The starting design was a helical minibinder of 75 residues, set against a DUF1934 domain-containing protein from Streptococcus halichoeri. Its first helix lay across several target strands, its second sat alongside, and its third reached a target loop. Every structure and binding outcome here was computed, not measured.

Target sequence: MKLQLRNRIQIGQETEEIVEAYSCQLTQKGAYWYMTYKNAEDETVLIKCNASEMIMTRYTSPKTVMRFGKNQTWPYTIATPLGLQTFETVTHTYQWSAETKCLSICYDLKQAASDTLFASYHLQLLLVDD

Starting binder: MKKLKRAELKFVKTHIKQNVYIYKTEGKEAGKEFQKDMIKSLPREYQEEFFEAALYFANPEQKEVIEIFYNIFIN

This is the structural model for those sequences.
């Protein structure tokens, strides 16, 4: 299968879009769908999702975990060039369709200490048969 | 300057854009608070490295703004 990722990043009136496509292994276990792929930096990525939530794990050193669900706020710690930074993902909308294999997430990334907006995102995932 | 991973580069570029946006729309003090919140716990040498990376990747208009904050926090 192919996984198509489209992420629109909005800061003020300016929008930037990043489009990626990867060969992906897709499996289902119970109510959860699992997507596994290698990204452009040869890092393994695991996406686990159902109708209400998604968890993305990038197997970096240390590993990076993002979590999304409608109206949910979760901590998100990433390694930056200058050390670990902690953000919050604030998910506004979340829609997963197992029928079309499409995931759409609108979220903000906020600085945890000040609640200051870092950026707004619209993440779309589409799984397409080879 | 150390080579950045793709995710690290995306972080630096997004940070530059947001800092400039806050400066232009909310002013110098808001831009200062944005920077201070992110870098306040870092050792001085890491703060310097961050601003050097930001200046390296910034376009000319962005550099003008980032230099204001570089002078506030480093100089």
């Amino acid at each position: 299968m192919k996984l198509q990722l489209r992420n629109r990043i909005q800061i003020g009136q300016e929008t930037e879009e990043i489009v990626e496509a990867y060969s992906c292994q897709l499996t289902q276990k119970g109510a959860y769908w699992y997507m596994t792929y290698k990204n452009a930096e040869d890092e393994t990525v695991l996406i686990k999702c159902n109708a209400s939530e998604m968890i993305m794990t990038r197997y970096t050193s240390p590993k990076t975990v993002m979590r999304f669900g409608k109206n949910q706020t979760w901590p998100y710690t990433i390694a930056t060039p200058l050390g670990l930074q902690t953000f919050e993902t604030v998910t506004h909308t979340y829609q997963w369709s197992a029928e079309t294999k499409c995931l759409s997430i609108c979220y903000d990334l906020k600085q945890a200490a000040s609640d200051t907006l870092f950026a707004s995102y619209h993440l779309q995932l589409l799984l397409v048969d080879d | 300057m150390k080579k950045l991973k793709r995710a690290e580069l995306k972080f630096v570029k997004t940070h530059i854009k947001q800092n400039v946006y806050i400066y232009k729309t909310e002013g110098k003090e808001a831009g200062k608070e944005f920077q201070k919140d992110m870098i306040k716990s870092l050792p001085r040498e890491y703060q310097e490295e961050f601003f050097e990376a930001a200046l390296y990747f910034a376009n000319p208009e962005q550099k003008e703004v980032i230099e204001i904050f570089y002078n506030i926090f480093i100089n």

On helix 1, the binder's F11 rested against target T80, F87 and F118, while R6 and K17 formed salt bridges with target E20 and E16, respectively. Binder F34 on helix 2 also met target F118, and binder L42 and F50 leaned on the target's loop residue L82. Each step below was compared with the parent, meaning the best design up to that point.

## Step 1: K10Q/K17R

K10Q/K17R was predicted to bind far more tightly and became the parent. On helix 1, Q10 kept the contact with target I18, added I9 and hydrogen bonded to E16. R17 retained lysine's contact with target I11 and salt bridge to E16, and also bonded to the E14 backbone. Extra hydrogen bonds to this strand plausibly helped, although neither replacement was tested alone.

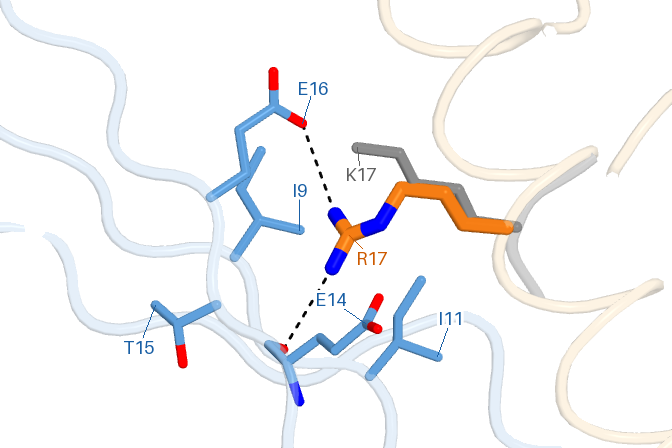
K17R beside target I11, E14 and E16, with the old side chain in gray, the new one in orange and target residues in blue. In every panel, a dashed line is a polar contact in that particular model; the discussion ignores those that don't recur across predictions.

## Step 2: Y46K

Y46K left the modelled interaction about the same and was not kept. The helix 3 tyrosine had rested on target L82, whereas lysine only grazed P81, which suggests that the ring's contact was dispensable.

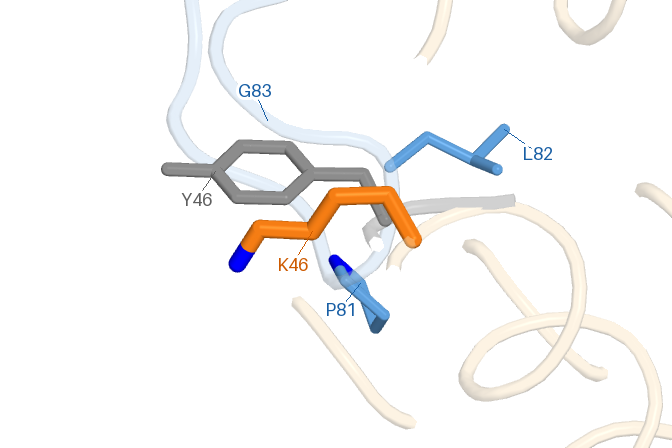
Y46K next to target P81, L82 and G83.

## Step 3: A7L

A7L gave a much poorer predicted binder and was dropped. Alanine on helix 1 had hardly reached target R58, and leucine pressed against it. Elsewhere, binder Q10 lost its hydrogen bond to target E16, and binder M38 lost contact with target Q111 and F118. Accommodating leucine may have shifted the binder at the expense of more useful contacts.

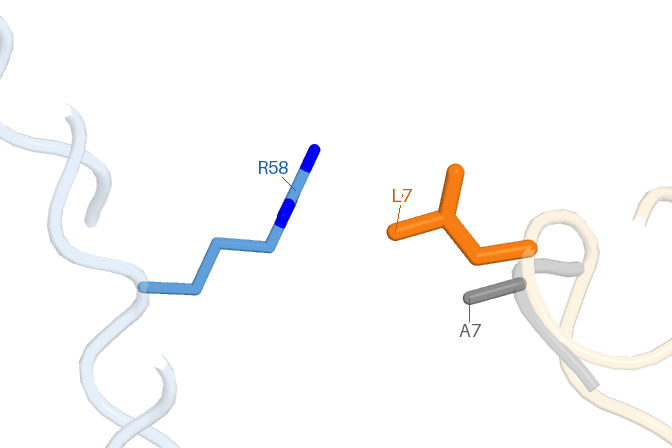
A7L shown with target R58.

## Step 4: F34W/M38S

With F34W/M38S on helix 2, the modelled interaction got weaker, so the parent stayed. W34 still met target F118 and added a hydrogen bond to the L117 backbone. M38 had touched target F87, Q111 and F118 and made a backbone hydrogen bond with Q85, while serine bonded only to Q111. Losing methionine's nonpolar cover is a plausible cost, but the bulkier tryptophan may also have contributed.

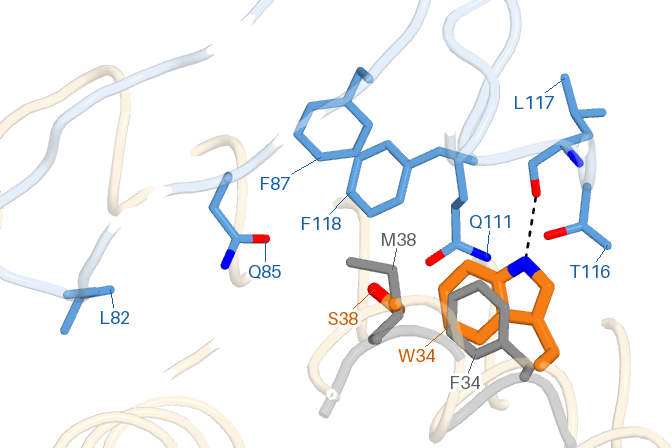
F34W/M38S among target Q85, F87, Q111, L117 and F118.

## Step 5: D37S/F50Y

D37S/F50Y was predicted to bind far more weakly and was set aside. D37 on helix 2 had hydrogen bonded to target S114 and T116, and serine bonded to Q111 instead. On helix 3, Y50 lay against target L82 as phenylalanine had. The cost could have come from the changed hydrogen bonds, from placing a hydroxyl beside a nonpolar residue, or from both.

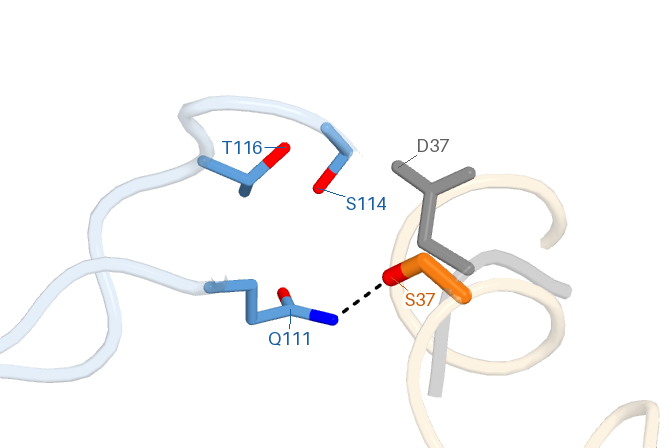
D37S near target Q111, S114 and T116.

## Step 6: E8K/L42F

E8K/L42F made a poorer predicted binder and was not carried forward. On helix 1, E8 had only skimmed target A79 and P81, while lysine lay against both and T80. In the binder's loop, F42 extended leucine's contact with target L82 to G83 and Q85. Both residues touched more of the target, so the contacts do not explain the decline.

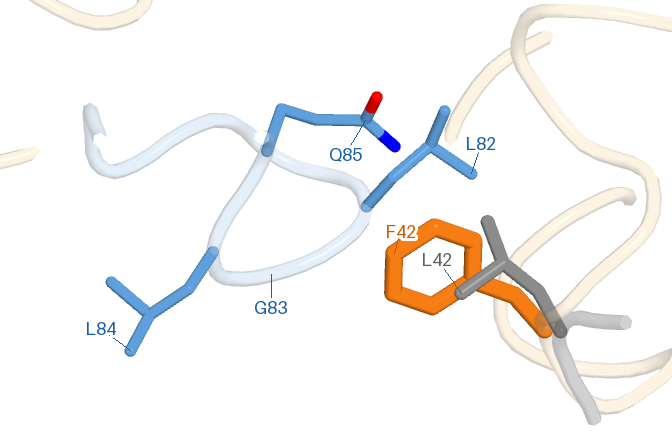
L42F alongside target L82, G83 and Q85.

## Step 7: L42A

L42A made the modelled interaction much stronger, and this variant became the parent. Alanine still reached target L82, and helix 2 rearranged its contacts: binder F34 and M38 gained target T116, although M38 lost F87 and the hydrogen bonds to target S114 and Q85 disappeared. A smaller loop residue may have let the binder settle more comfortably around target L82.

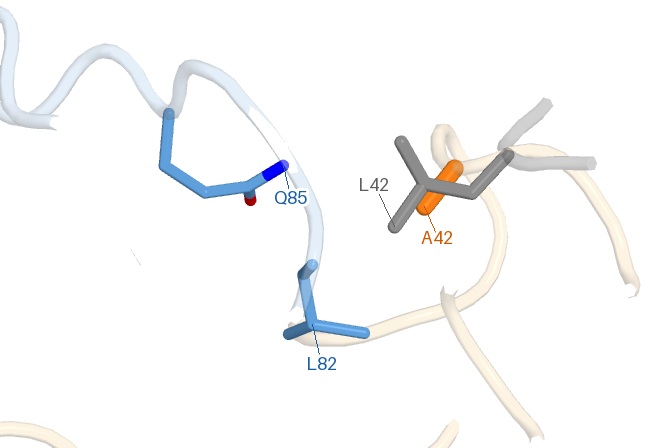
L42A with target L82 and Q85.

## Step 8: F11I/Y21I

F11I/Y21I was a far poorer predicted binder and was discarded. F11 had fitted among target T80, P81, L82, F87 and F118, but isoleucine reached only the phenylalanines. Farther along helix 1, I21 kept target I11 and lost G12. The shorter, branched side chains probably could not fill the space the rings had occupied, though their separate effects are unknown.

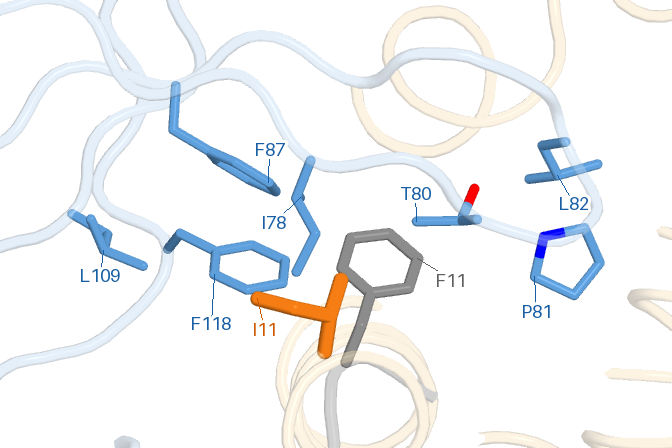
F11I amid target T80, P81, L82, F87 and F118.

## Step 9: K2R/E49F

K2R/E49F was predicted to bind more tightly and took over as parent. K2, near the binder's N terminus, had no steady target contact, and arginine merely brushed target P81. On helix 3, F49 settled against that proline, which glutamate had scarcely touched. Aromatic rings pair well with proline, making F49 the likelier contributor, but the replacements were not separated.

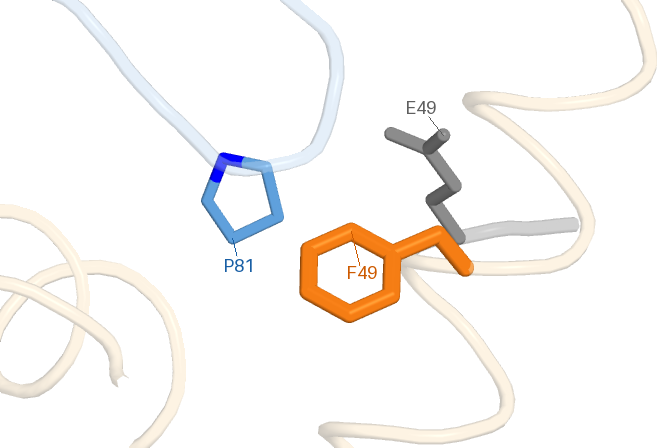
E49F beside target P81.

## Step 10: E48K

E48K made no appreciable difference to predicted binding, and the parent was retained. Neither side chain at this helix 3 position held a contact with the target, which probably explains why reversing the charge was tolerated.

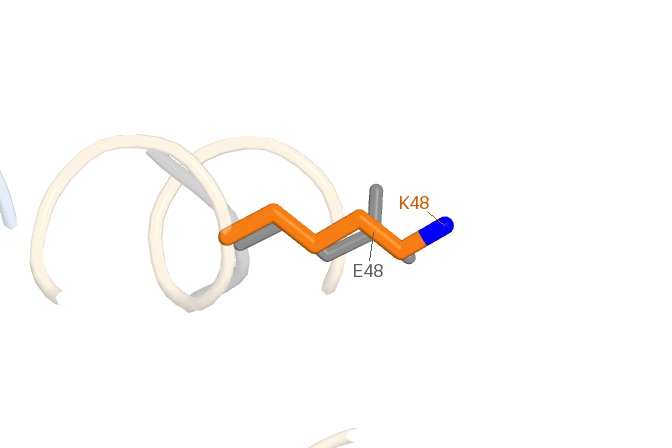
E48K, with no target residue near enough to be drawn.

## Step 11: T14V

T14V was predicted to bind about as tightly as the parent and was not adopted. Valine kept threonine's contact with target F118 and added I9. The two side chains are similar in shape, and this helix 1 site seemed indifferent to exchanging a hydroxyl for a methyl.

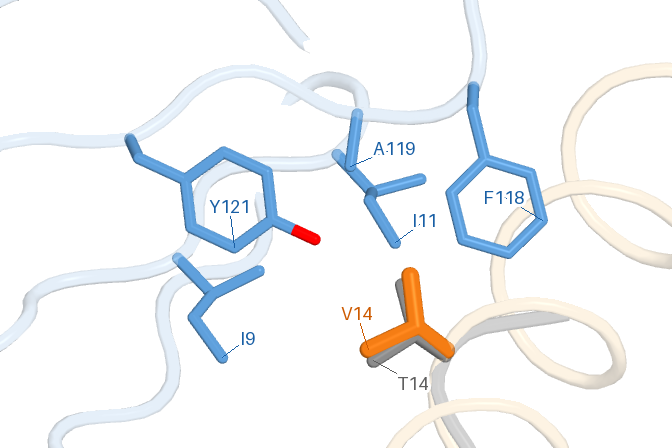
T14V near target I9, I11 and F118.

## Step 12: L4I

With L4I, the modelled interaction got weaker, so leucine stayed. In the binder's N-terminal loop, L4 had lightly touched target P81, while isoleucine made no lasting contact. Binder R6 also lost its backbone hydrogen bond with target E41. Branching closer to the main chain may have disturbed the entry into helix 1.

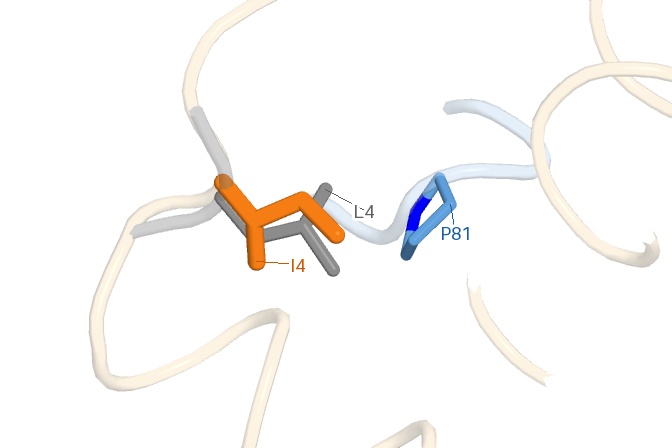
L4I shown with target P81.

## Step 13: A7Y

A7Y left predicted binding essentially unchanged and was not kept. Alanine had no steady target contact in this parent, whereas tyrosine lay against target R58. Size alone therefore cannot explain the leucine result in step 3. A flat ring may suit arginine better, but the parents also differed.

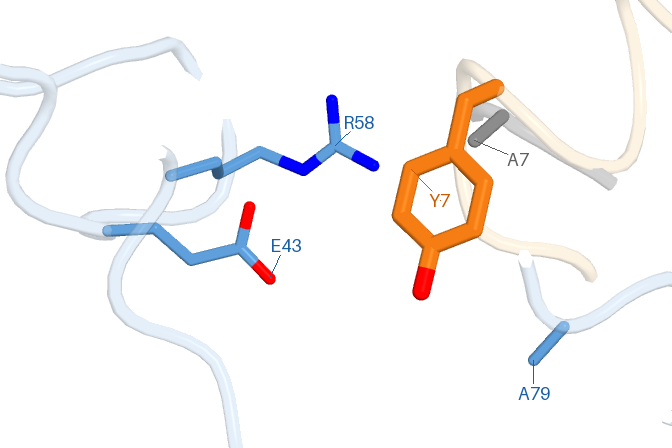
A7Y among target E43, R58 and A79.

## Step 14: R2V/F50W

R2V/F50W was predicted to bind much more weakly and was dropped. Valine gave up arginine's glancing contact with target P81, while W50 met P81 and L82 as phenylalanine had. However, binder E8 lost target T80 and P81, and binder F11 lost P81 too. The larger ring may have wedged this loop away from helix 1, although R2V cannot be ruled out.

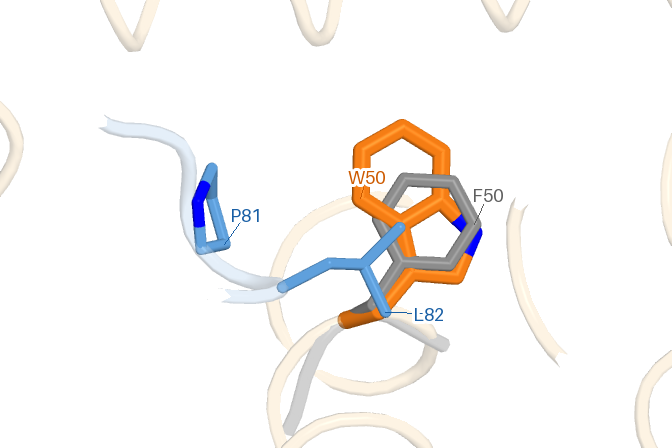
F50W next to target P81 and L82.

## Step 15: S41N/F49Y

S41N/F49Y gave a comparable predicted binder, leaving the parent in place. On helix 2, asparagine lost serine's hydrogen bond to target Q85, while Y49 preserved the ring contact with target P81. Unless opposing effects cancelled, that bond mattered little and either ring served.

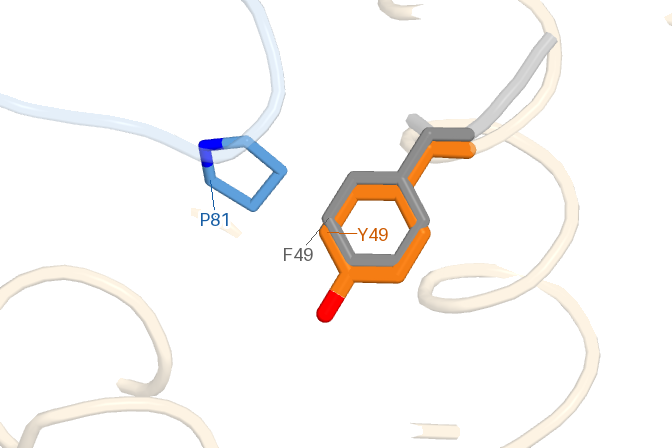
F49Y alongside target P81.

## Step 16: E8N/R17E

E8N/R17E made the modelled interaction far weaker and was discarded. R17 had touched target I11 and formed a salt bridge with E16. Glutamate lost both and put a negative charge near E16, while N8 kept target P81 but lost T80. Charge repulsion is the most natural explanation, though it was not tested in isolation.

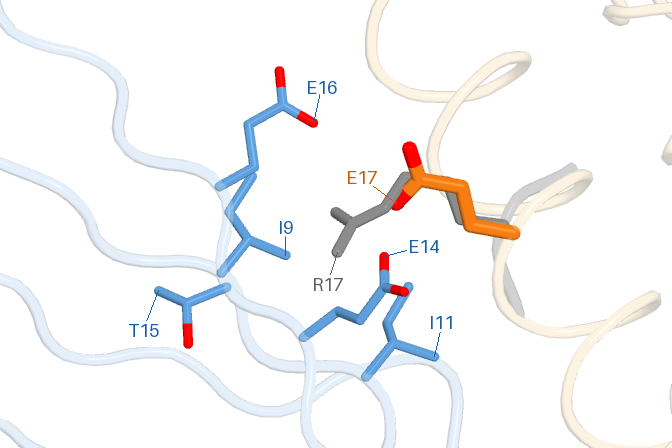
R17E near target I11, E14 and E16.

## Step 17: Y46K

Y46K, now made in the newer parent, produced no real change in predicted binding and was again left out. Tyrosine had contacted target L82 and G83, and lysine kept L82, perhaps through the nonpolar part of its chain. As in step 2, the ring appeared optional.

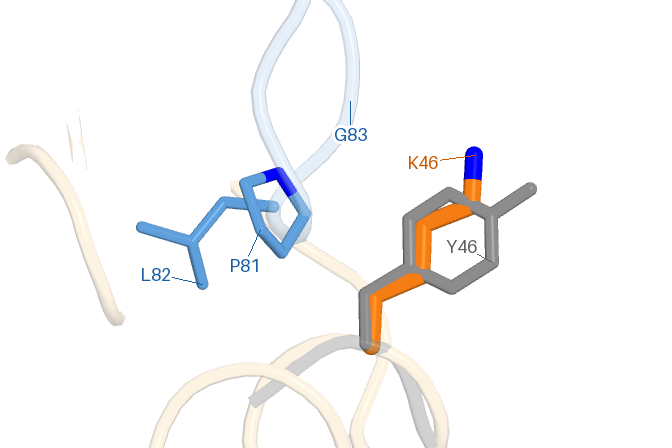
Y46K shown with target P81, L82 and G83.

## Step 18: R6K/F49R

R6K/F49R was a poorer predicted binder and was not retained. K6 preserved the salt bridge to target E20 and the contacts with E41, but lost arginine's hydrogen bond to Y22 and contact with A40. R49 bonded to the backbone of target P81 instead of lying against the proline, and binder F50 lost P81 as well. Either set of losses could account for the result.

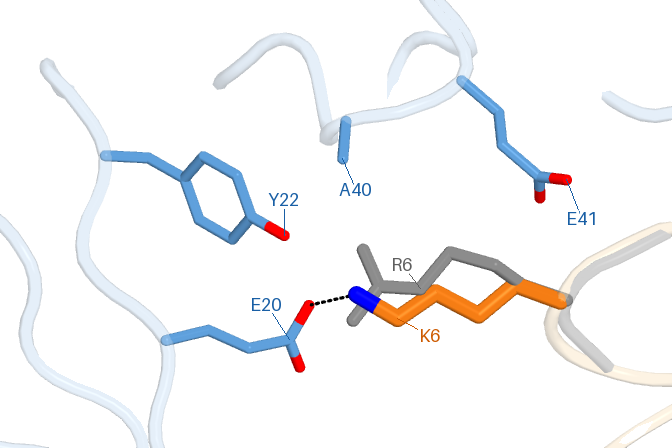
R6K among target E20, Y22, A40 and E41.

## Step 19: L4K/Y21F

L4K/Y21F was predicted to bind far more weakly, so the parent stood. Lysine lost leucine's light touch on target P81, while F21 kept tyrosine's contacts with target I11 and G12. Farther away, binder F34 lost target Q111 and F118. The local contacts hardly explain so large a drop. Step 12 suggests that position 4 was sensitive, but the missing hydroxyl may also have mattered.

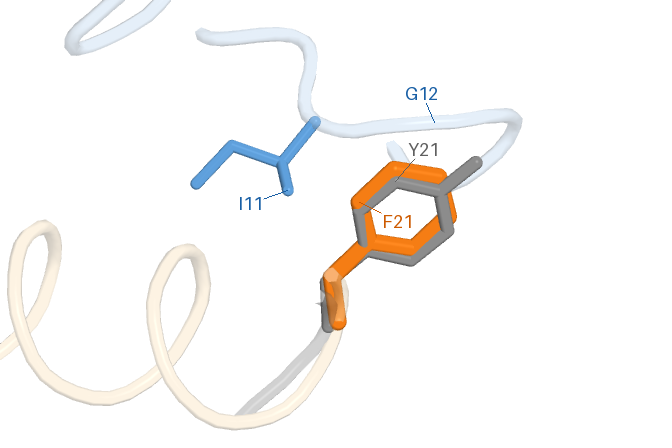
Y21F beside target I11 and G12.

## What the predictions favor

The best design in the series was the step 9 variant, carrying K2R/K10Q/K17R/L42A/E49F. It was a far better predicted binder than the start, and its interface was modelled with confidence.

Final binder: MRKLKRAELQFVKTHIRQNVYIYKTEGKEAGKEFQKDMIKSAPREYQEFFFEAALYFANPEQKEVIEIFYNIFIN

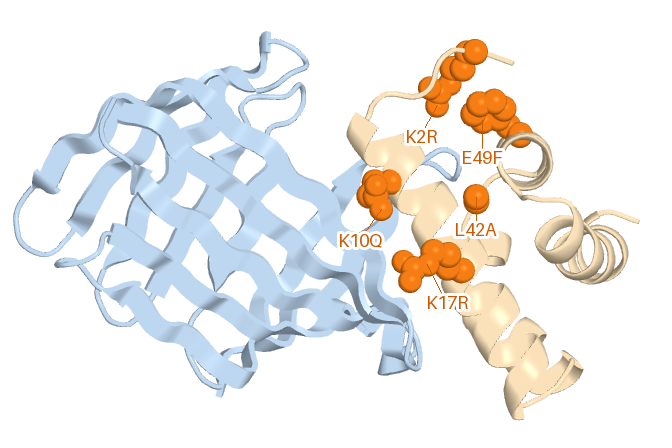
The whole final complex, with the target in pale blue, the binder in pale orange and side chains that differ from the start as orange spheres.

Against this target, the predictions favor a nonpolar center covering F87, F118 and the loop at P81 and L82. Binder F11, F34, M38 and F50 supplied it, with phenylalanine or tyrosine at 49 against the proline. Fit seemed to matter more than bulk: alanine at binder position 42 gave the only gain traceable to a single replacement.

Along the target's strands, the predictions favor long hydrogen bond donors, with binder R6 facing target E20 and Y22, binder R17 facing target E16, and glutamine at binder position 10. They also favor keeping binder L4, Y21 and D37, although the evidence for most of these positions came from paired replacements. Binder positions 14, 46 and 48 tolerated the changes tried.

The models argue directly against isoleucine at binder position 4 and leucine at 7. With less certainty about individual causes, they also disfavor a negative charge at 17, smaller side chains at 11 or 38, phenylalanine at 42, arginine at 49, and tyrosine or tryptophan at 50.